# Mutations in a nanobody designed against a CopG family protein

The target is a bacterial ribbon-helix-helix protein of the CopG family.

Target sequence: MTAKRKVSVSLDEDLVAELEAADEALSGQVNEAIRAEVERRRRNRLLTGMLDSLDAEYGPVDEALVAKYTELL

Starting nanobody, numbered sequentially rather than by an antibody scheme: EVQLVESGGGLVQPGRSLTLSCAASGFTVSDSILGWYRQAPGKQRELVAAIADDRTIYADSVKGRFTISRDNAKNSIYLQMNSLRPEDTALYYCAAFPLGGDPVKAYWGQGTQVTVSS

This is the structural model for those sequences.
């Protein structure tokens, strides 16, 4: 388990209400959501780098191939 | 030095199965986009399957028949090819796009031949 650091944030009231309705700890739900978004951003950087390297080596990447690879996000 | 070594190709009859392997060295497969591509004579190289984290994609022509997988302990990826058809005949390449490479670069193996014929 990763060490935790306390932080203060403000969240939109409707989002908080929805999270509280789920009958699960708020901080756990927020951690899980942030983890998912951080991991998605990492995959996006990987994908962007991959497409750039293919473009540099073989020229403009076909749009159908780009669309297919975005399914990895 | 980054290396990708494919194996497992061969001549098989239609309807049979074959497993391709790709052993990687010089980088960690778990931190990469990895994939299998194929090229038949006179055609452009095409995507067959790719994997990143727990997500996979497949070309429409192989979906349901082929399965890409990753074994982090062996630093390898695999392509299970079931219900092979003559149109699957091609040179199959393993490709890798490692996270954190400097520069970001595509790495390719030499390819392994798969021939599906009676």
């Amino acid at each position: 388990m990763t060490a935790k650091r306390k932080v203060s944030v403000s969240l939109d009231e409707d989002l908080v209400a929805e999270l509280e309705a789920a009958d699960e700890a708020l901080s756990g739900q927020v951690n899980e959501a942030i983890r998912a978004e951080v991991e998605r951003r990492r995959r996006n950087r990987l994908l962007t780098g991959m497409l750039d390297s293919l473009d540099a080596e073989y020229g403009p990447v076909d749009e159908a191939l780009v669309a297919k690879y975005t399914e990895l996000l | 030095e980054v290396q990708l070594v494919e194996s497992g190709g061969g001549l098989v009859q239609p309807g049979r199965s074959l497993t391709l392997s790709c052993a990687a060295s010089g980088f960690t497969v778990s931190d990469s986009i990895l994939g299998w591509y194929r090229q038949a004579p006179g055609k452009q190289r095409e995507l067959v399957a790719a994997i990143a984290d727990d997500r996979t994609i497949y070309a429409d022509s192989v979906k349901g028949r082929f399965t890409i997988s990753r074994d982090n302990a062996k630093n390898s990826i695999y392509l299970q090819m079931n219900s092979l058809r003559p149109e699957d005949t091609a040179l199959y390449y393993c490709a890798a796009f490692p996270l954190g490479g400097d520069p970001v670069k595509a790495y390719w193996g030499q390819g392994t031949q798969v021939t599906v014929s009676s």

All structures and binding effects described here are computed estimates that would need to be confirmed by experiment.

1. The predicted change in binding for I57E, in the binder's CDR2, is a decrease from the starting design, which serves as the reference until a candidate surpasses it. The mutation replaces a branched hydrocarbon with a negatively charged side chain. Neither design can be placed reliably on the target, so contacts cannot explain the difference.

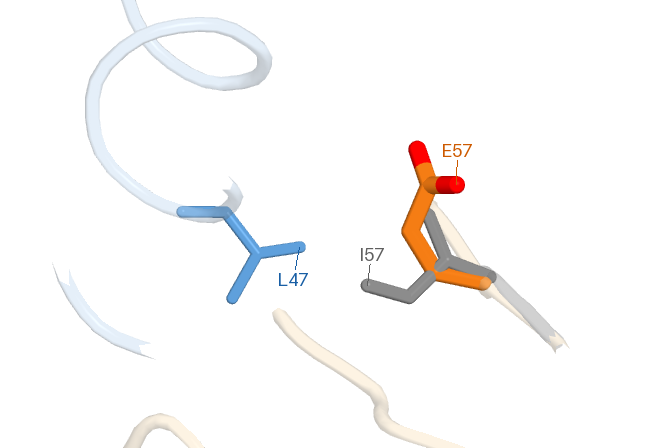
Close-up of I57E with target Leu47, the old binder laid onto the new pose, showing the old side chain in gray, the new in orange and the target in blue. Here and below, any dashes link polar atoms that lie close in one sampled model; the text counts only contacts that most of the models share.

2. With I57W, the binder is expected to bind less tightly than the reference. Tryptophan keeps this CDR2 position hydrophobic but is much larger and flatter than isoleucine. The binding mode again remains uncertain for both designs, leaving no structural explanation, and the starting design stays the reference.

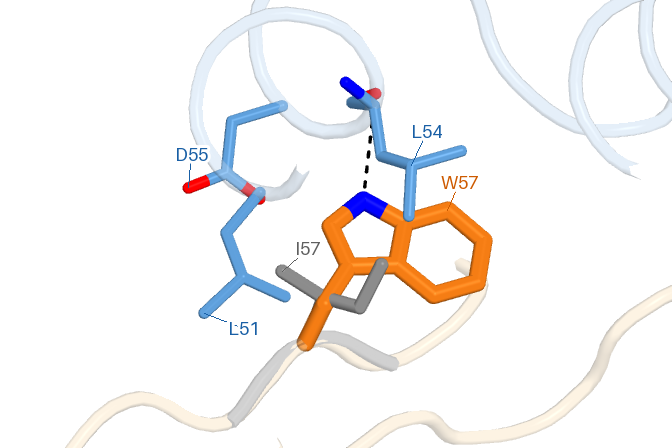
I57W with target Leu51, Leu54 and Asp55, the old binder laid onto the new pose.

3. The candidate carrying F97W, in CDR3, far outperforms the reference in predicted binding. With Phe97 the binder has no well-defined placement, whereas Trp97 rests against target Met50 and Leu54 and forms a hydrogen bond with target Ser53. The larger indole ring probably covers this hydrophobic stretch of helix more fully, and it offers a hydrogen-bond donor that the phenyl ring lacks. This candidate becomes the reference.

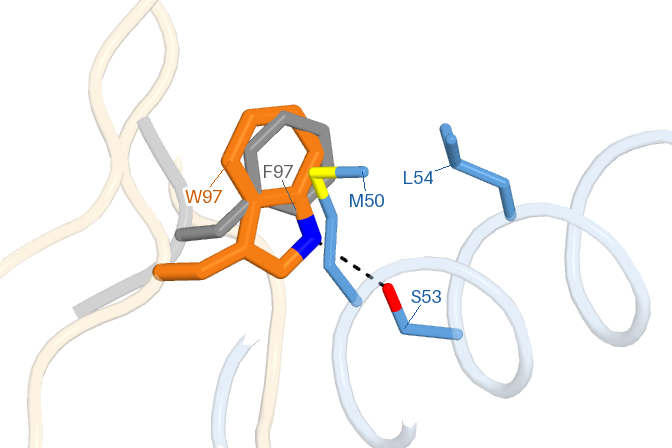
F97W with target Met50, Ser53 and Leu54.

4. The computed effect of I57Y on affinity is strongly detrimental. In the reference, binder Ile57 lies against Lys68, Tyr69, Glu71 and Leu72, near the target's C-terminus. With tyrosine, the complex is no longer modelled reliably. A long, rigid aromatic side chain may fit poorly on a surface that accommodates compact isoleucine, and Ile57 is retained.

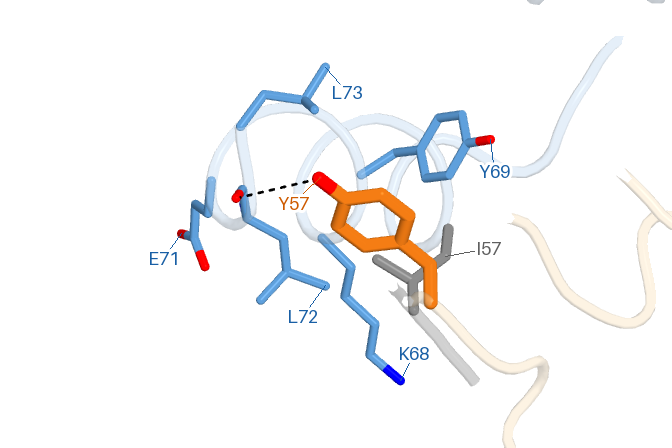
I57Y with target Lys68, Tyr69, Glu71, Leu72 and Leu73.

5. For D31R in CDR1 together with R55Q in CDR2, the predicted change in binding is a large decrease. Binder Asp31 only grazes target Arg42 and Leu46. Binder Arg55, although close to the like charge of target Arg43, contacts target Leu72 and Leu73 and hydrogen-bonds to the Leu73 backbone. The double mutant has no dependable placement. New repulsion near Arg42 or loss of the Arg55 contacts could be responsible, but the effects cannot be separated, and neither mutation is kept.

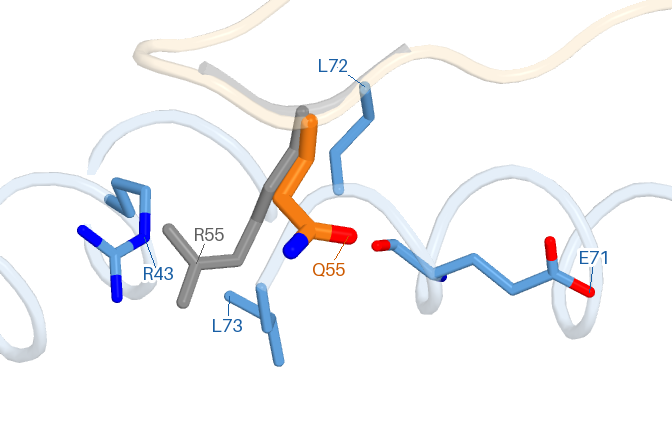
R55Q with target Arg43, Glu71, Leu72 and Leu73, the candidate laid onto the reference pose.

6. With D53Q, in CDR2, the binder is expected to bind far less tightly. Binder Asp53 forms salt bridges with target Arg42 and Arg43 and also sits against Arg43. Glutamine is longer and neutral, and the candidate adopts no clear binding mode. Loss of charge pairing is a likely cause, although the added length may contribute. Asp53 stays.

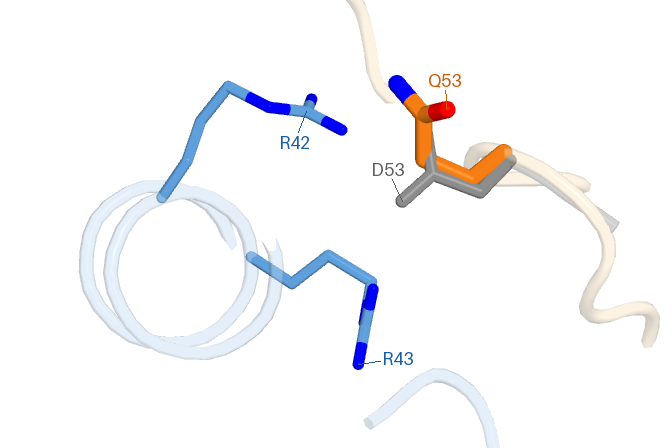
D53Q with target Arg42 and Arg43, superposed on the reference pose.

7. The candidate carrying D31F in CDR1 and W97Q in CDR3 falls far short of the reference in predicted binding. It puts an aromatic ring where binder Asp31 lightly meets target Arg42 and Leu46, and removes the indole that engages target Met50, Ser53 and Leu54. No reliable complex results. Loss of hydrophobic cover is a plausible reason, but this pair does not isolate it. Both mutations are dropped.

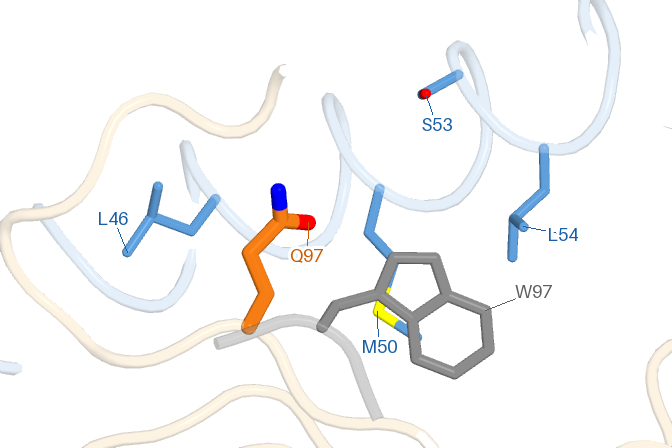
W97Q with target Leu46, Met50, Ser53 and Leu54.

8. For I57V, little or no effect on affinity is expected. Binder Val57 keeps the contacts with target Lys68, Glu71 and Leu72 but no longer reaches Tyr69. Valine is one carbon smaller than isoleucine and shares its branching next to the backbone, which suggests that this nonpolar shape matters more than the Tyr69 contact. The reference keeps Ile57.

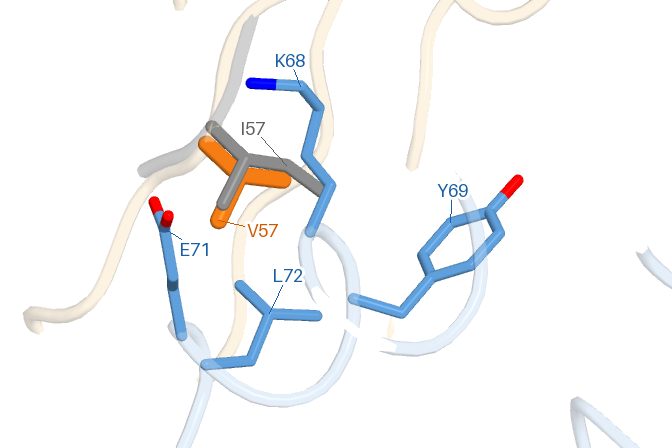
I57V with target Lys68, Tyr69, Glu71 and Leu72.

9. The predicted change in binding for R55K is essentially none. Binder Lys55 still contacts target Leu72 and remains near the positive charge of target Arg43, which it now lies against. The packing and backbone hydrogen bond with target Leu73 disappear, while binder Val104 gains a contact with target Leu46. The Leu73 interactions thus appear dispensable, or are offset by the new contacts. Arg55 remains in the reference.

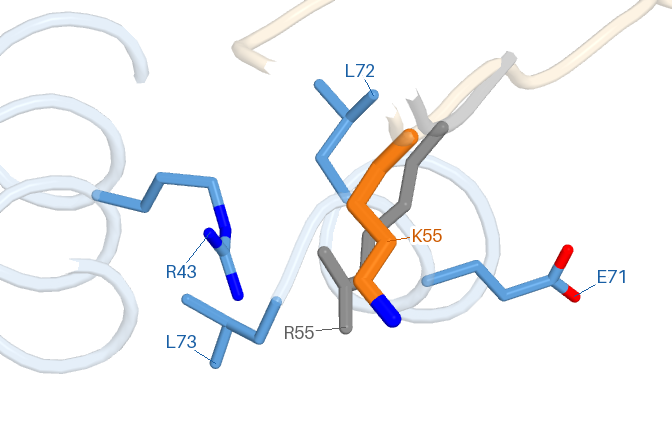
R55K with target Arg43, Glu71, Leu72 and Leu73.

10. With the adjacent CDR2 mutations I57N and Y58W, the binder is expected to bind much less tightly. In the reference, binder Ile57 covers target Lys68, Tyr69, Glu71 and Leu72, and binder Tyr58 makes a backbone hydrogen bond to Lys68. The candidate cannot be positioned with confidence. A polar amide may suit the first site poorly, and a bulkier ring may displace the backbone at the second, but their shares are unresolved. Neither is carried forward.

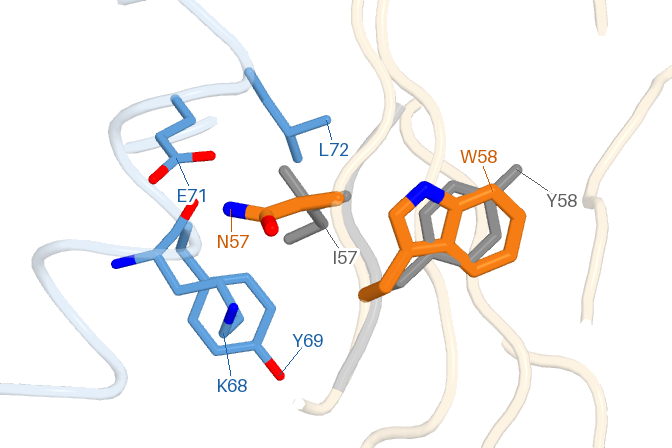
I57N and Y58W with target Lys68, Tyr69, Glu71 and Leu72, superposed on the reference pose.

11. The candidate carrying I51H, in CDR2, underperforms the reference by a wide margin in modelled binding. Binder Ile51 makes only glancing contact with target Leu72, yet histidine leaves the binding mode undefined. The direct contacts do not explain so large a loss. Isoleucine may instead support the shape of CDR2, and it is retained.

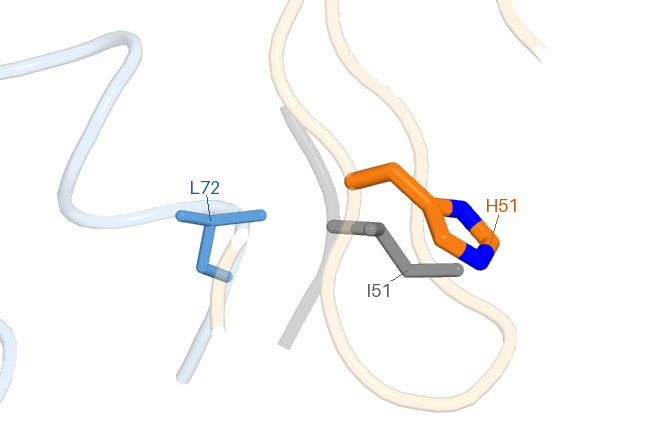
I51H with target Leu72.

12. The predicted effect of I57P on affinity is highly unfavorable. The arrangement in which binder Ile57 meets target Lys68, Tyr69, Glu71 and Leu72 is no longer recovered with confidence. Proline is compact and nonpolar, but it restricts the backbone and removes an amide hydrogen, so it may distort this segment in a way that valine does not. The reference is unchanged.

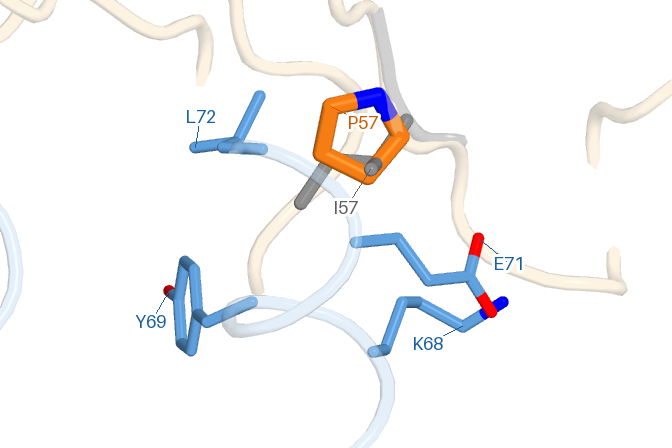
I57P with target Lys68, Tyr69, Glu71 and Leu72, superposed on the reference pose.

13. For A52V, in CDR2, the computed change in binding is an increase. Binder Ala52 contacts target Leu72, and Val52 keeps that contact while also reaching target Arg43. The added methyl groups probably fill space between the leucine and the hydrocarbon stem of the arginine. Although binder Arg55 loses its packing against target Leu73, the candidate becomes the reference, now carrying A52V and F97W.

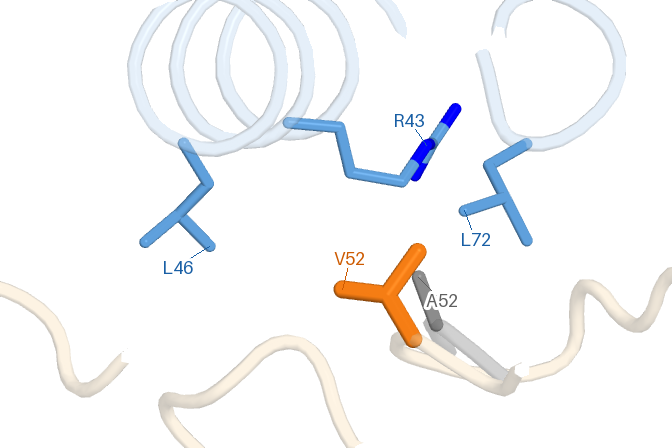
A52V with target Arg43, Leu46 and Leu72.

14. With D53N, the binder is expected to bind far more weakly. The salt bridges from binder Asp53 to target Arg42 and Arg43 are lost, and Asn53 only brushes Arg43. Because asparagine is nearly the size of aspartate, this result and that of D53Q together point to negative charge as the important property. Asp53 is kept.

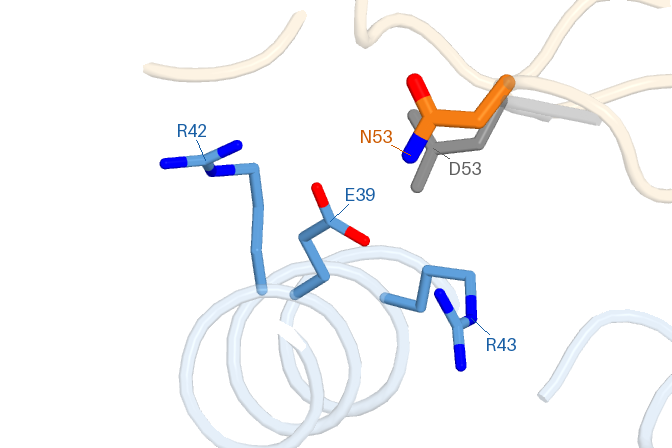
D53N with target Glu39, Arg42 and Arg43.

15. The candidate carrying W97S trails far behind the reference in predicted binding. Binder Trp97 spans target Met50 and Leu54 and hydrogen-bonds to target Ser53, whereas the serine variant finds no well-supported placement. Serine can form hydrogen bonds but offers almost no hydrophobic surface, which suggests that the ring's packing is the main contribution here. Trp97 stays.

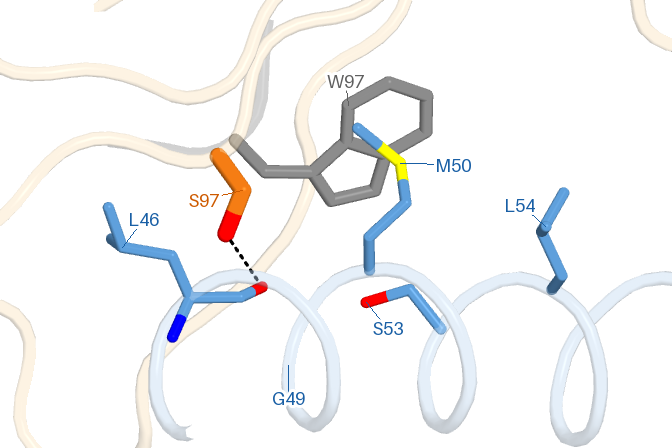
W97S with target Leu46, Gly49, Met50, Ser53 and Leu54.

16. The modelled effect on affinity of I33L in CDR1, combined with A106T in CDR3, is beneficial. Binder Ile33 contacts target Leu46, Leu47 and Met50, and Leu33 trades Leu47 for target Leu72, linking hydrophobic residues far apart in the target sequence. Binder Thr106 stays peripheral, skimming target Leu54 in addition to the Ser53 and Glu57 that alanine grazes. Elsewhere, binder Trp108 gains a hydrogen bond to target Glu57, while those from binder Arg45 to target Tyr58 and from binder Trp97 to target Ser53 are lost. The interface may settle into a better overall fit, but neither mutation can be credited alone. Both enter the reference.

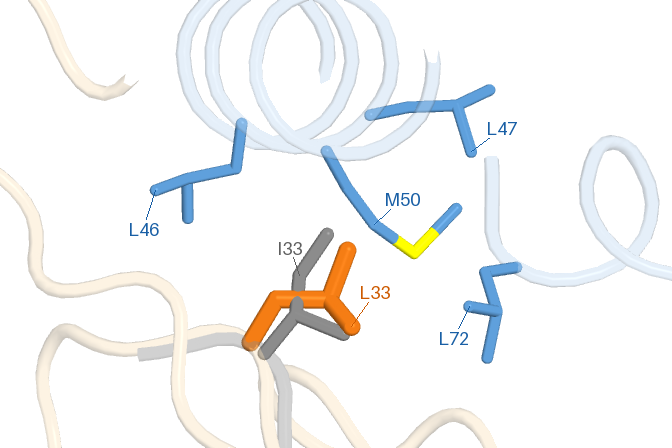
I33L with target Leu46, Leu47, Met50 and Leu72.

17. The predicted change in binding for I57N alone is a large decrease. Binder Ile57 still lies against target Lys68, Tyr69, Glu71 and Leu72 in the reference, and the asparagine variant yields no trustworthy complex. The loss therefore does not require Y58W. Since the smaller valine is tolerated, polarity or altered branching is a likelier cause than reduced size. The mutation is not kept.

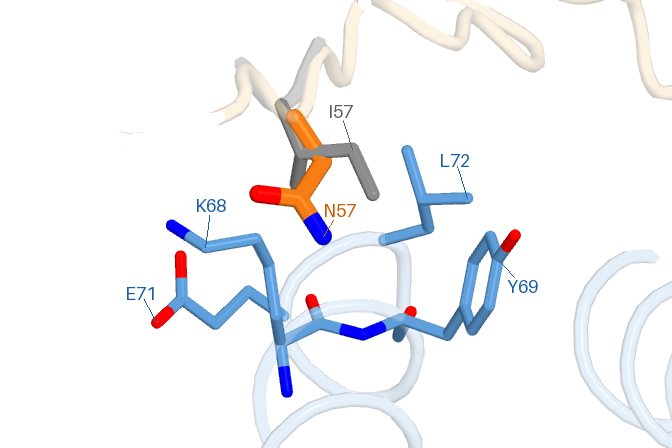
I57N with target Lys68, Tyr69, Glu71 and Leu72, superposed on the reference pose.

18. With V52L, the binder is expected to bind much less tightly. Binder Val52 fits against target Arg43 and Leu72, whereas leucine leaves the binder's placement uncertain. Read alongside A52V, this suggests a space that alanine underfills and that the longer, differently branched leucine crowds. Val52 is retained.

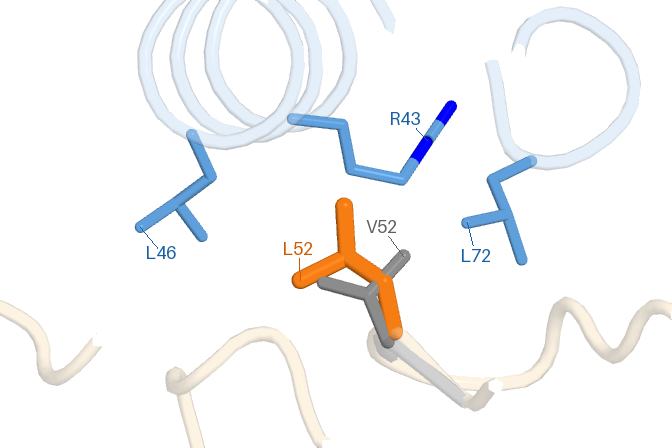
V52L with target Arg43, Leu46 and Leu72, superposed on the reference pose.

The best design overall is candidate 16, which carries I33L, A52V, F97W and A106T. Its predicted binding is far better than that of the starting design, and its interface is modelled with moderate confidence.

Final sequence: EVQLVESGGGLVQPGRSLTLSCAASGFTVSDSLLGWYRQAPGKQRELVAAIVDDRTIYADSVKGRFTISRDNAKNSIYLQMNSLRPEDTALYYCAAWPLGGDPVKTYWGQGTQVTVSS

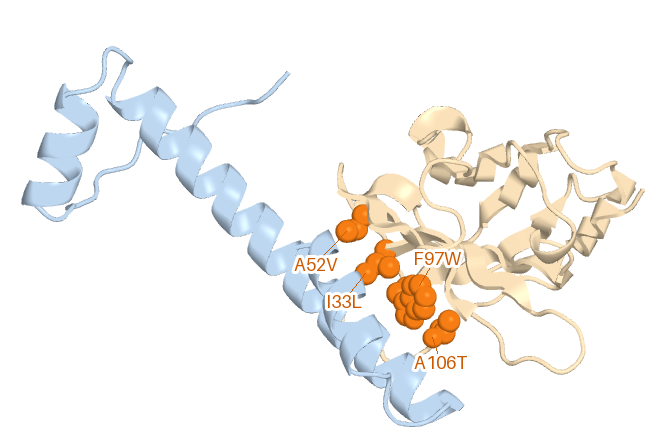
The whole final complex, with the target in pale blue, the binder in pale orange and the side chains that differ from the start as orange spheres.

Against this largely helical site, the predictions favor closely fitted hydrophobic side chains flanked by complementary charges. In the binder, they favor tryptophan at position 97 over target Met50 and Leu54, and negatively charged aspartate at 53 against target Arg42 and Arg43. Around target Leu72 they prefer compact, beta-branched side chains: valine at 52 and isoleucine or valine at 57. Leucine at 33 and threonine at 106 are supported only as a pair, and position 55 accepts arginine or lysine.

Other modelled contacts are not tested individually. In the binder's framework, Tyr37 hydrogen-bonds to target Tyr69, Leu47 meets target Leu65 and Tyr69, Asp60 pairs with target Lys68, and Trp108 engages target Glu57 and Tyr58. In its loops, Leu99 rests on target Arg42 and Leu46, while Tyr58 and Val104 make backbone hydrogen bonds to target Lys68 and Ser53, respectively.

The predictions disfavor neutral amides at binder position 53, a small polar residue at 97, leucine at 52, histidine at 51, and acidic, amide, aromatic or proline residues at 57. Added bulk is favored only where the target appears to leave room for it.